Substitutions in a minibinder against a bacterial pleckstrin homology domain

The starting design was an 89-residue helical minibinder that laid its fourth and fifth helices against a bacterial pleckstrin homology domain-containing protein from Megasphaera. All structures and outcomes here were computed, and none was tested by experiment.

Target sequence: MFADKDDKKFTLAEKNEIGFRKELYQNLLAEGEQVLLEFNAQRNVVVLTDRKIIGVRVEAYTARHKAALVIPYSKITAYSAEVSDNSEMDTEFKIWAPSVDCCTFRVLEDTIDMKEILHILVTYIG

Starting binder sequence: GKSPAEKILLAKGLNPKYVKELVEALKKHVSEEEAEEFAKEAAEKLAKLKEKERHFKTFVKLVIEMVKDNYSIEEILDIGLEYIEKALQ

Predicted complex (target, then binder):
Amino acid sequence: MFADKDDKKFTLAEKNEIGFRKELYQNLLAEGEQVLLEFNAQRNVVVLTDRKIIGVRVEAYTARHKAALVIPYSKITAYSAEVSDNSEMDTEFKIWAPSVDCCTFRVLEDTIDMKEILHILVTYIG
Amino acid sequence: GKSPAEKILLAKGLNPKYVKELVEALKKHVSEEEAEEFAKEAAEKLAKLKEKERHFKTFVKLVIEMVKDNYSIEEILDIGLEYIEKALQ
């Protein structure tokens, strides 16, 4: 039984049109890399690309300091996802990678489709 | 219950179930006066939401997650208002 306080945690509150917050993550993309999904995560952004998951946090008080968590799919050792047909249930997915242990992504918005996210994870991780 | 924060939010026609959840979470995190101030600052914009029930539900869940993560009340308000502003579009 482990407390969640050791996890990196993001909340996905809505799905963005791709590029809505590109200023936060565009410098983290390799040439030719494609963003597949973009989400608002509190003040910040989470993107899934064809190569990696990126979470960018902006420090609330300065906004000029940003921290990025970048996890290439090739470095992910495990993932889990909750899939529900019941929109009243909160869902989450988690990924495990060396150096970061567990990252938790809670889905708060009914219109965010976990199956869409899971499809990307299955495609690029296996 | 009818704390001042609850009264402010209910007066704007927000779903009572989610008002209760929001205010209960805030009370665990901040003083009753701080929760009232939060409600005063958020209520007018919350009242204007399109798809008000869906967006208010998500807003409440977002605040609850930030309370669990020990965000300050100022951060919770700033981030919550960002969500509301985008949802108003």
């Amino acid at each position: 039984m482990f407390a969640d306080k050791d996890d990196k945690k993001f909340t996905l509150a809505e799905k963005n049109e791709i590029g809505f917050r590109k200023e936060l993550y565009q410098n983290l993309l390799a040439e030719g890399e494609q963003v597949l999904l973009e989400f608002n995560a509190q003040r910040n952004v989470v993107v899934l690309t064809d190569r990696k998951i990126i979470g960018v946090r902006v420090e609330a008080y300065t906004a000029r300091h940003k921290a990025a968590l970048v996890i290439p799919y090739s470095k992910i050792t495990a993932y889990s996802a909750e899939v529900s047909d019941n929109s009243e249930m909160d869902t989450e997915f988690k990924i495990w990678a060396p150096s970061v242990d567990c990252c938790t992504f809670r889905v708060l918005e009914d219109t965010i489709d976990m199956k869409e996210i899971l499809h990307i994870l299955v495609t690029y991780i296996g | 219950g009818k704390s001042p924060a609850e009264k402010i939010l209910l007066a704007k026609g927000l779903n009572p179930k989610y008002v209760k959840e929001l205010v209960e979470a805030l009370k665990k995190h901040v003083s009753e006066e701080e929760a009232e101030e939060f409600a005063k600052e958020a209520a007018e914009k919350l009242a204007k939401l399109k798809e008000k029930e869906r967006h208010f539900k998500t807003f409440v869940k977002l605040v609850i997650e930030m309370v669990k993560d020990n965000y300050s009340i100022e951060e919770i308000l700033d981030i919550g208002l960002e969500y509301i502003e985008k949802a108003l579009q």

On helix 4, binder T58, K61, L62 and E65 gathered around target L108. Salt bridges surrounded this patch: binder R54 paired with target E109, K57 with E88 and D110, K61 with D90, E65 with R106, and D69 with K9. On helix 5, binder I79 rested against target loop residues Q42 and R43, while binder D78 and E82 paired with that arginine. Binder Y83 and K86 reached target A13 and E14, respectively, on a strand.

The first round combined L to I at position 62, E to D at position 75, I to F at position 79 and E to A at position 82, which hurt predicted binding badly. Binder L62 had fitted against target Q42 and L108, I79 and E82 had held target R43, and E75 had only grazed target A60. The variant could not be placed reliably. Reshaping two hydrophobic contacts while deleting a salt bridge may have spoiled the fit, and the starting design remained the running best.

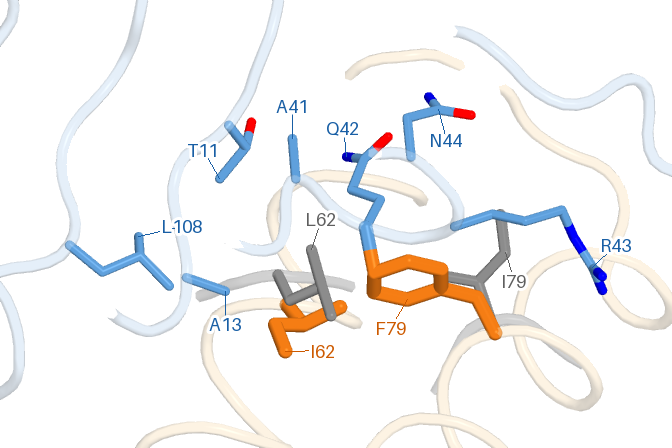
I to F at position 79 and L to I at position 62 near target Q42, R43 and L108, with old side chains gray, new ones orange and target residues blue. Dashes in these pictures mark polar contacts in a single prediction; the discussion ignores those that don't recur across predictions.

In the second round, the predicted binding call for K to L at position 61 was a large loss. The lysine had lain against target L108 and formed a salt bridge with target D90. Leucine offers hydrocarbon but no charge, and no dependable pose emerged. With its neighbors unchanged, this position may have needed the charge pair.

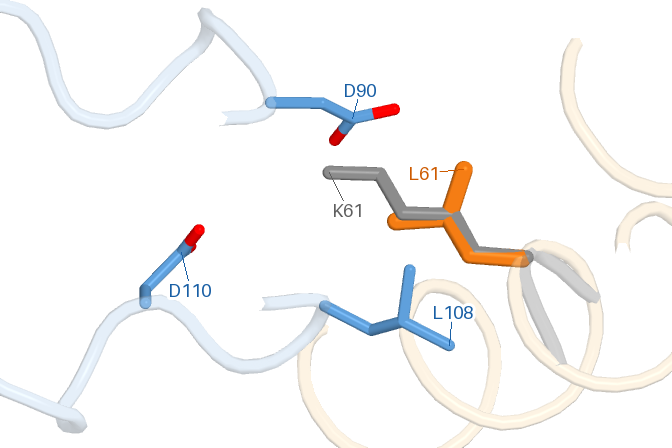
K to L at position 61, overlaid on the earlier pose beside target D90, L108 and D110.

In terms of predicted binding, the third round's K to L at position 57 made the binder far inferior to the running best. Binder K57 had bridged two acidic target loop residues, E88 and D110. Leucine can pair with neither, which plausibly explains why the variant's placement became uncertain.

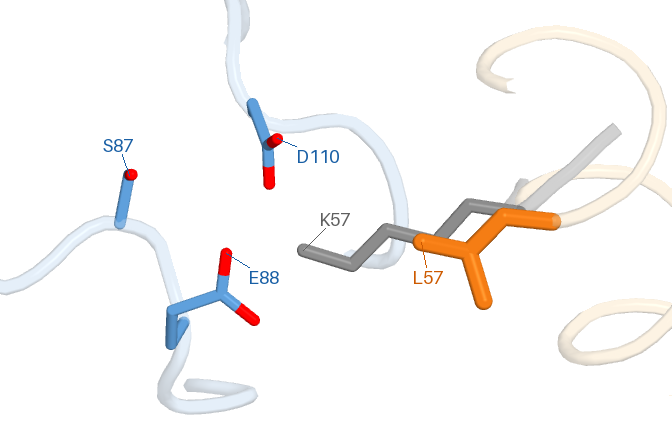
K to L at position 57, overlaid on the earlier pose beside target S87, E88 and D110.

The fourth round assessed E to R at position 21, and the variant was predicted to bind much more strongly than the running best. Neither side chain at this helix 2 position made steady contact with the target. Elsewhere, binder K61 lost its close packing with target D90, and binder D78 its salt bridge to target R43, so the contacts did not explain the gain. A positive charge may simply have suited the target's acidic loops at longer range. The substitution was carried forward.

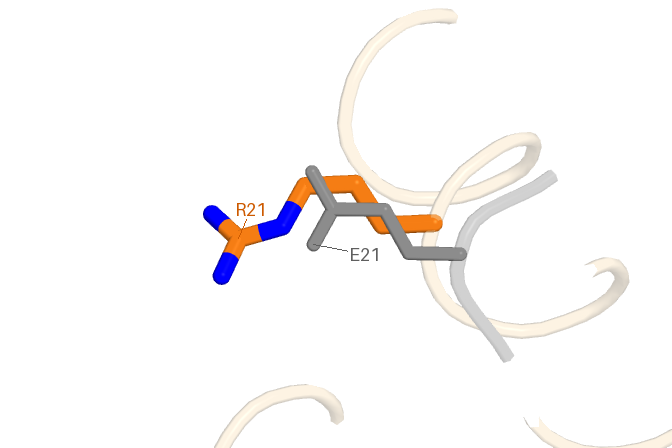
E to R at position 21, with no target residue near enough to draw.

The fifth round's Y to N at position 71, I to R at position 79, Y to L at position 83 and K to R at position 86 were worth a look, because they severely impaired predicted binding. Binder Y71, in a loop, had touched target K5 and hydrogen-bonded to Q42. Binder Y83 had covered target A13, and K86 had engaged target E14, N16 and F20. No trustworthy pose remained. One possible cause was repulsion, since an arginine replaced the isoleucine lying against target R43.

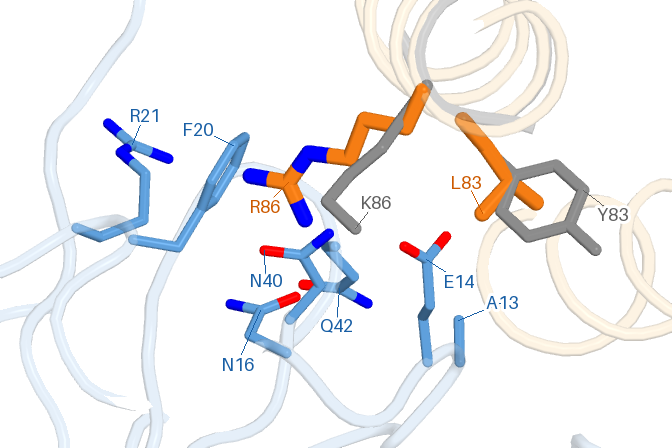
K to R at position 86 and Y to L at position 83, overlaid on the earlier pose near target A13, E14, N16 and F20.

The sixth round brought H to K at position 55, K to L at position 61, L to Q at position 62 and E to S at position 65, which together helped predicted binding. The pose shifted. Binder K55 formed a salt bridge with target E14, where the histidine had made no lasting contact. Binder L61 gave up the bridge to target D90 and lay against L108 and E109, while position 62 moved from target L108 to A13. Binder S65 still touched target L108, shedding the glutamate's bridges to target K9 and R106 but also its closeness to the like-charged D90.

In the new pose, binder R54 switched from target E109 to E14, binder R21 took up E109, and binder D69 paired with target R106. Binder Y18 lost a hydrogen bond to target E88. Leucine at position 61 had failed alone, so its value apparently depended on its surroundings. All four substitutions were kept.

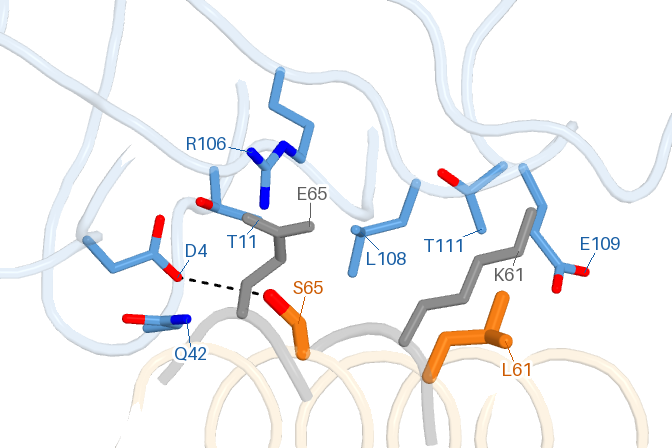
E to S at position 65 and K to L at position 61 near target R106, L108 and E109.

In the seventh round, the predicted binding call for L to I at position 81 was essentially no change. Neither side chain on helix 5 engaged the target steadily, consistent with a mild swap away from the interface. The leucine stayed.

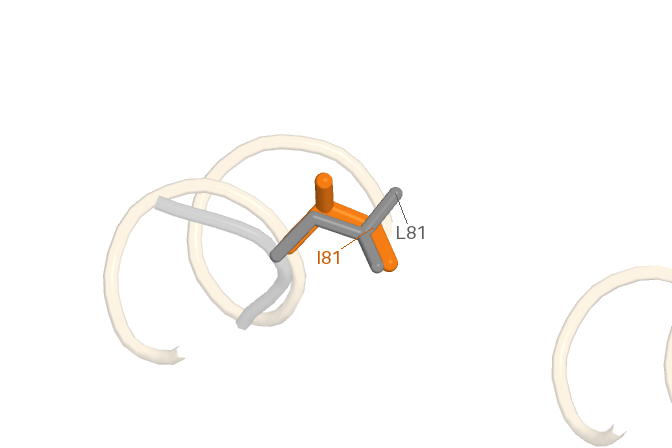
L to I at position 81, with no target residue close enough to show.

In terms of predicted binding, the eighth round's R to E at position 21, Q to L at position 62, S to E at position 65 and K to E at position 86 left the binder far below the running best. Binder R21 had paired with target E109, Q62 had touched target A13 and S65 target L108, while K86 had sat against the target's own R21. The variant found no reliable placement. Glutamate at position 86 might have suited that arginine, but glutamate at binder position 21 probably repelled target E109.

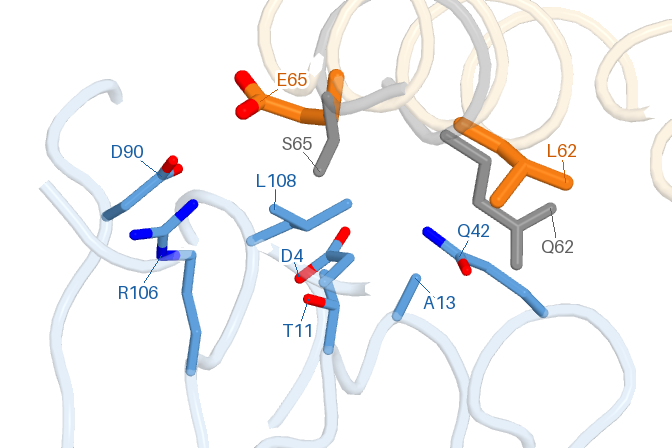
S to E at position 65 and Q to L at position 62, overlaid on the earlier pose near target A13, D90, R106 and L108.

The ninth round assessed D to Q at position 78, and the variant was expected to bind about as strongly as the running best. The aspartate only brushed target R43, and the glutamine brushed target R43 and Y61. Charge at this edge of helix 5 seemed to matter little, and the substitution was not kept.

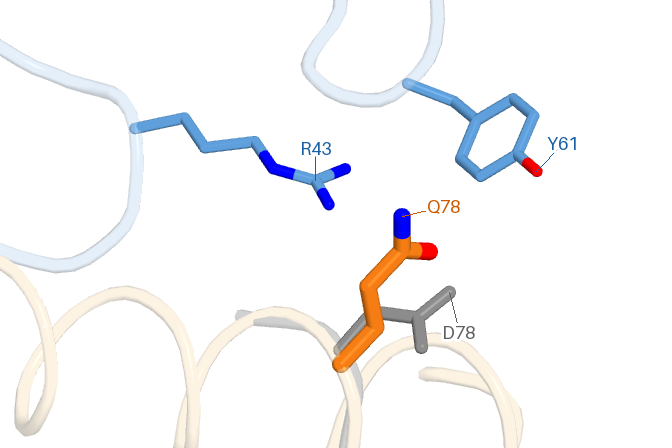
D to Q at position 78 beside target R43 and Y61.

The tenth round's K to V at position 17, R to L at position 21, K to L at position 57 and D to P at position 78 deserved a look, because they sharply weakened modelled binding. The three basic residues had paired with target E88, E109 and D110, respectively. Their hydrophobic replacements could form no such bridges, and proline may also have distorted helix 5. The resulting pose was too uncertain to interpret.

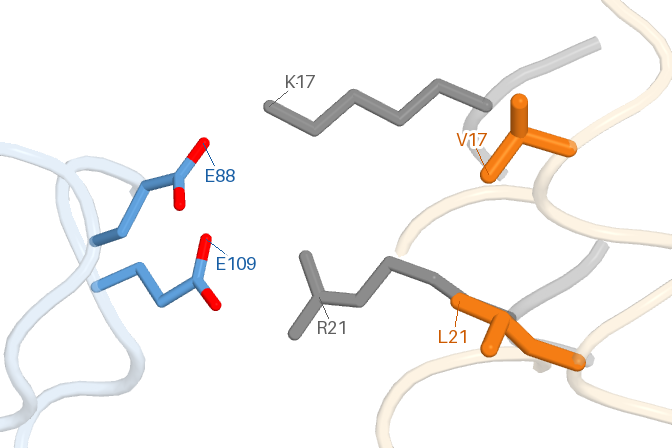
K to V at position 17 and R to L at position 21, overlaid on the earlier pose beside target E88 and E109.

The eleventh round tried Y to L at position 18, N to L at position 70, D to S at position 78 and E to N at position 82, which greatly hurt predicted binding. No credible pose was found. Binder Y18 and D78 had made only glancing contacts and N70 no steady one, whereas E82 had formed a salt bridge with target R43. Losing that charge was a natural suspect, though it was not tested alone.

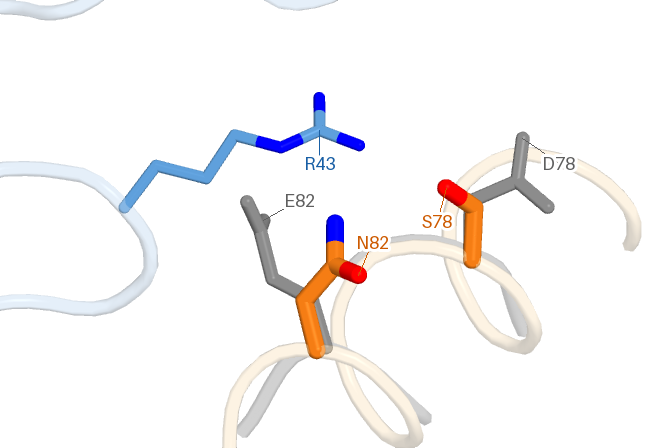
E to N at position 82 and D to S at position 78, overlaid on the earlier pose beside target R43.

In the twelfth round, the predicted binding call for R to E at position 21, K to Y at position 57, Y to K at position 71 and E to V at position 82 was a heavy loss. These removed the binder's partners for target E109, D110 and R43, and put a lysine where Y71 had leaned on target D4 and K5. The poorer charge match may explain why the variant could not be positioned with confidence.

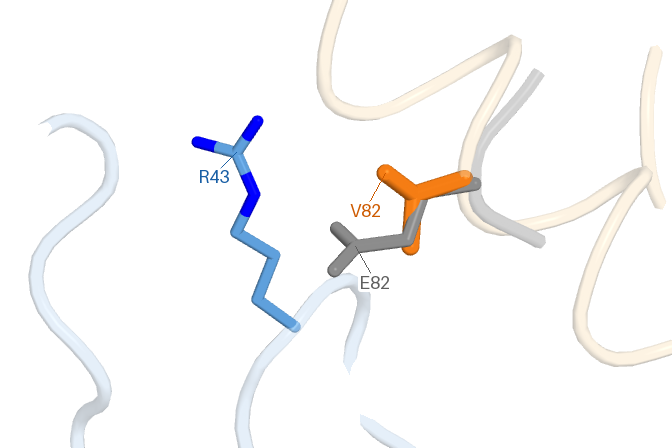
E to V at position 82, overlaid on the earlier pose beside target R43.

As for computed binding, the thirteenth round's R to N at position 21, T to Y at position 58, Y to S at position 71 and E to D at position 75 made the binder much worse than the running best. Its placement was unresolved. Binder T58 had nestled against target A13, where a tyrosine may have been too bulky. The other changes removed the charge facing target E109, took a ring away from target D4 and K5, and shortened the acid paired with K5.

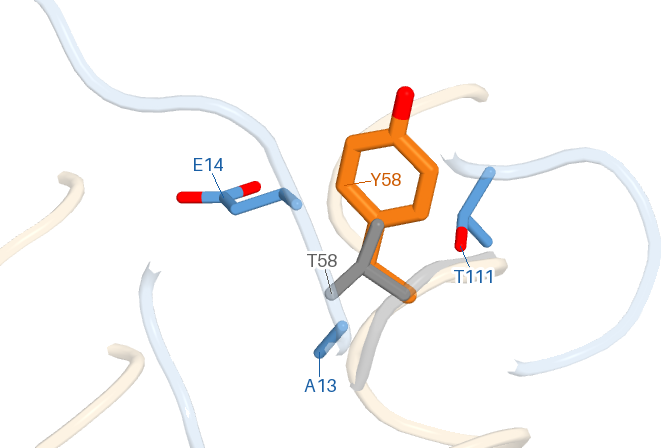
T to Y at position 58 near target A13, E14 and T111.

The fourteenth round assessed L to D at position 61, S to H at position 65, D to Y at position 69 and I to N at position 79, and the variant was predicted to bind far less strongly than the running best. Binder L61 and S65 had flanked target L108, D69 had paired with target R106, and I79 had rested on target Q42 and R43. With no reliable pose, the causes could only be inferred: polar groups replaced two hydrophobic contacts, and rings replaced a small residue and a paired acid.

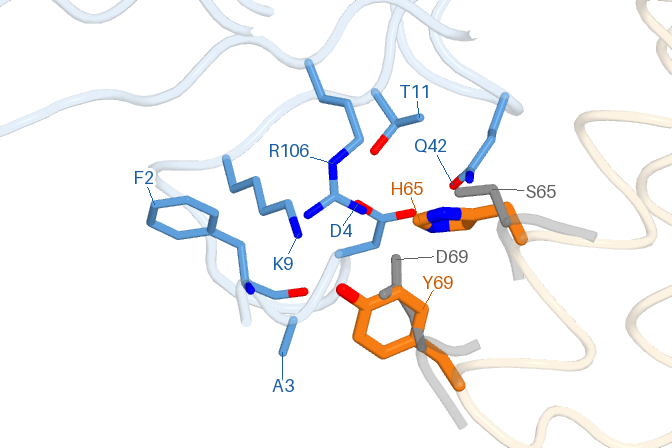
D to Y at position 69 and S to H at position 65, overlaid on the earlier pose near target T11, Q42 and R106.

The fifteenth round's L to K at position 61, D to I at position 69, Y to P at position 71 and E to D at position 75 merited a look, because they strongly impaired predicted binding. The variant had no well-defined pose. Isoleucine could not keep the bridge to target R106, and the changes at binder positions 71 and 75 altered both residues touching target K5. Lysine at position 61 had suited the starting pose, but perhaps fitted less well where leucine now met target L108 and E109.

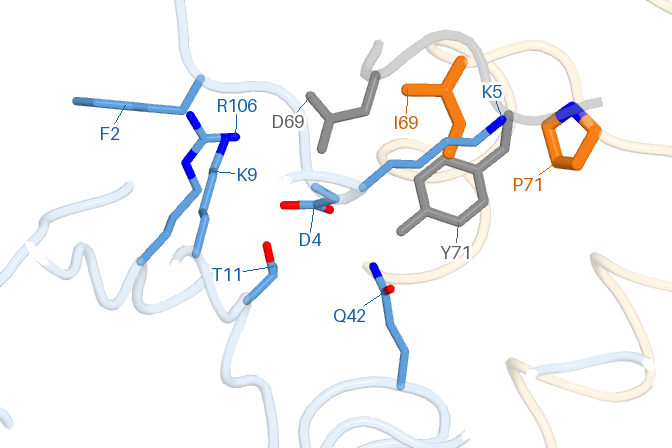
D to I at position 69 and Y to P at position 71, overlaid on the earlier pose near target D4, K5 and R106.

The sixteenth round joined V to S at position 19, V to A at position 60, G to A at position 80 and K to L at position 86, which helped predicted binding. The first three positions made no steady target contact before or after. Binder L86 kept the lysine's contact with target R21 without holding two positive charges together. Elsewhere, binder K55 settled against target E14, and Q62 gained a backbone hydrogen bond to target Q42. Relief of repulsion may have contributed, as may alanine's greater helix preference over glycine. All four were carried forward.

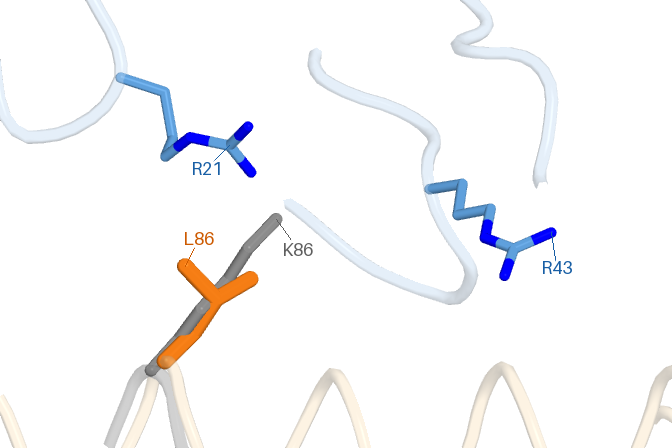
K to L at position 86 with target R21 and R43.

In the seventeenth round, the predicted binding call for K to D at position 17, L to F at position 61, Y to F at position 71 and E to I at position 82 was a large loss. Binder D17 lost the bridge to target E88, and I82 traded the bridge to target R43 for contact with Y61. Binder F61 touched target E109 and T111 but left L108, while F71 met target D4 and Q42, where the tyrosine had only skimmed Q42. Binder T58 let go of target A13, and Q62 lost its backbone bond to target Q42. New polar contacts from binder K57, D69 and E75 evidently did not compensate.

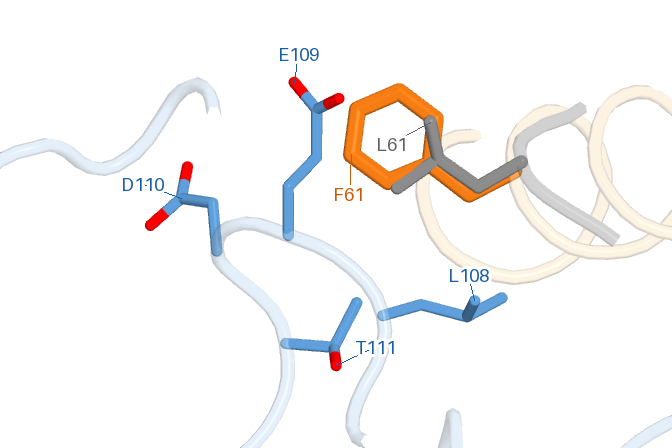
L to F at position 61 near target L108, E109, D110 and T111.

The best design overall came from the sixteenth round and included the substitutions of the fourth and sixth. It was predicted to bind far better than the start, with a confidently modelled interface.

Final binder sequence: GKSPAEKILLAKGLNPKYSKRLVEALKKHVSEEEAEEFAKEAAEKLAKLKEKERKFKTFALQVISMVKDNYSIEEILDIALEYIELALQ

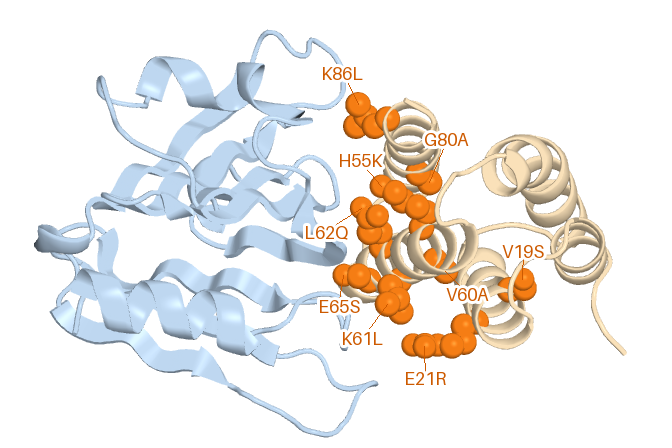
The whole final complex, with the target pale blue, the binder pale orange and side chains that differ from the start as orange spheres.

The predictions favor a binder that matches this target's charges: basic residues at binder positions 17, 21 and 57 for target E88, E109 and D110, two more at 54 and 55 for target E14, and acids at 69 and 82 for target R106 and R43. Among these, only positions 21 and 57 were tested singly. At the center, they favor binder T58 against target A13, L61 and a small S65 around target L108, hydrogen-bonding Q62 and S65 at target Q42, and Y83 at target E14. Hydrophobic binder M66 and I79 cover the target's Q42 and R43 loop, and an uncharged L86 suits target R21. The predictions argue against stripping the salt bridges and, more tentatively, against placing like charges together or putting bulky rings at binder positions 58, 61 and 65.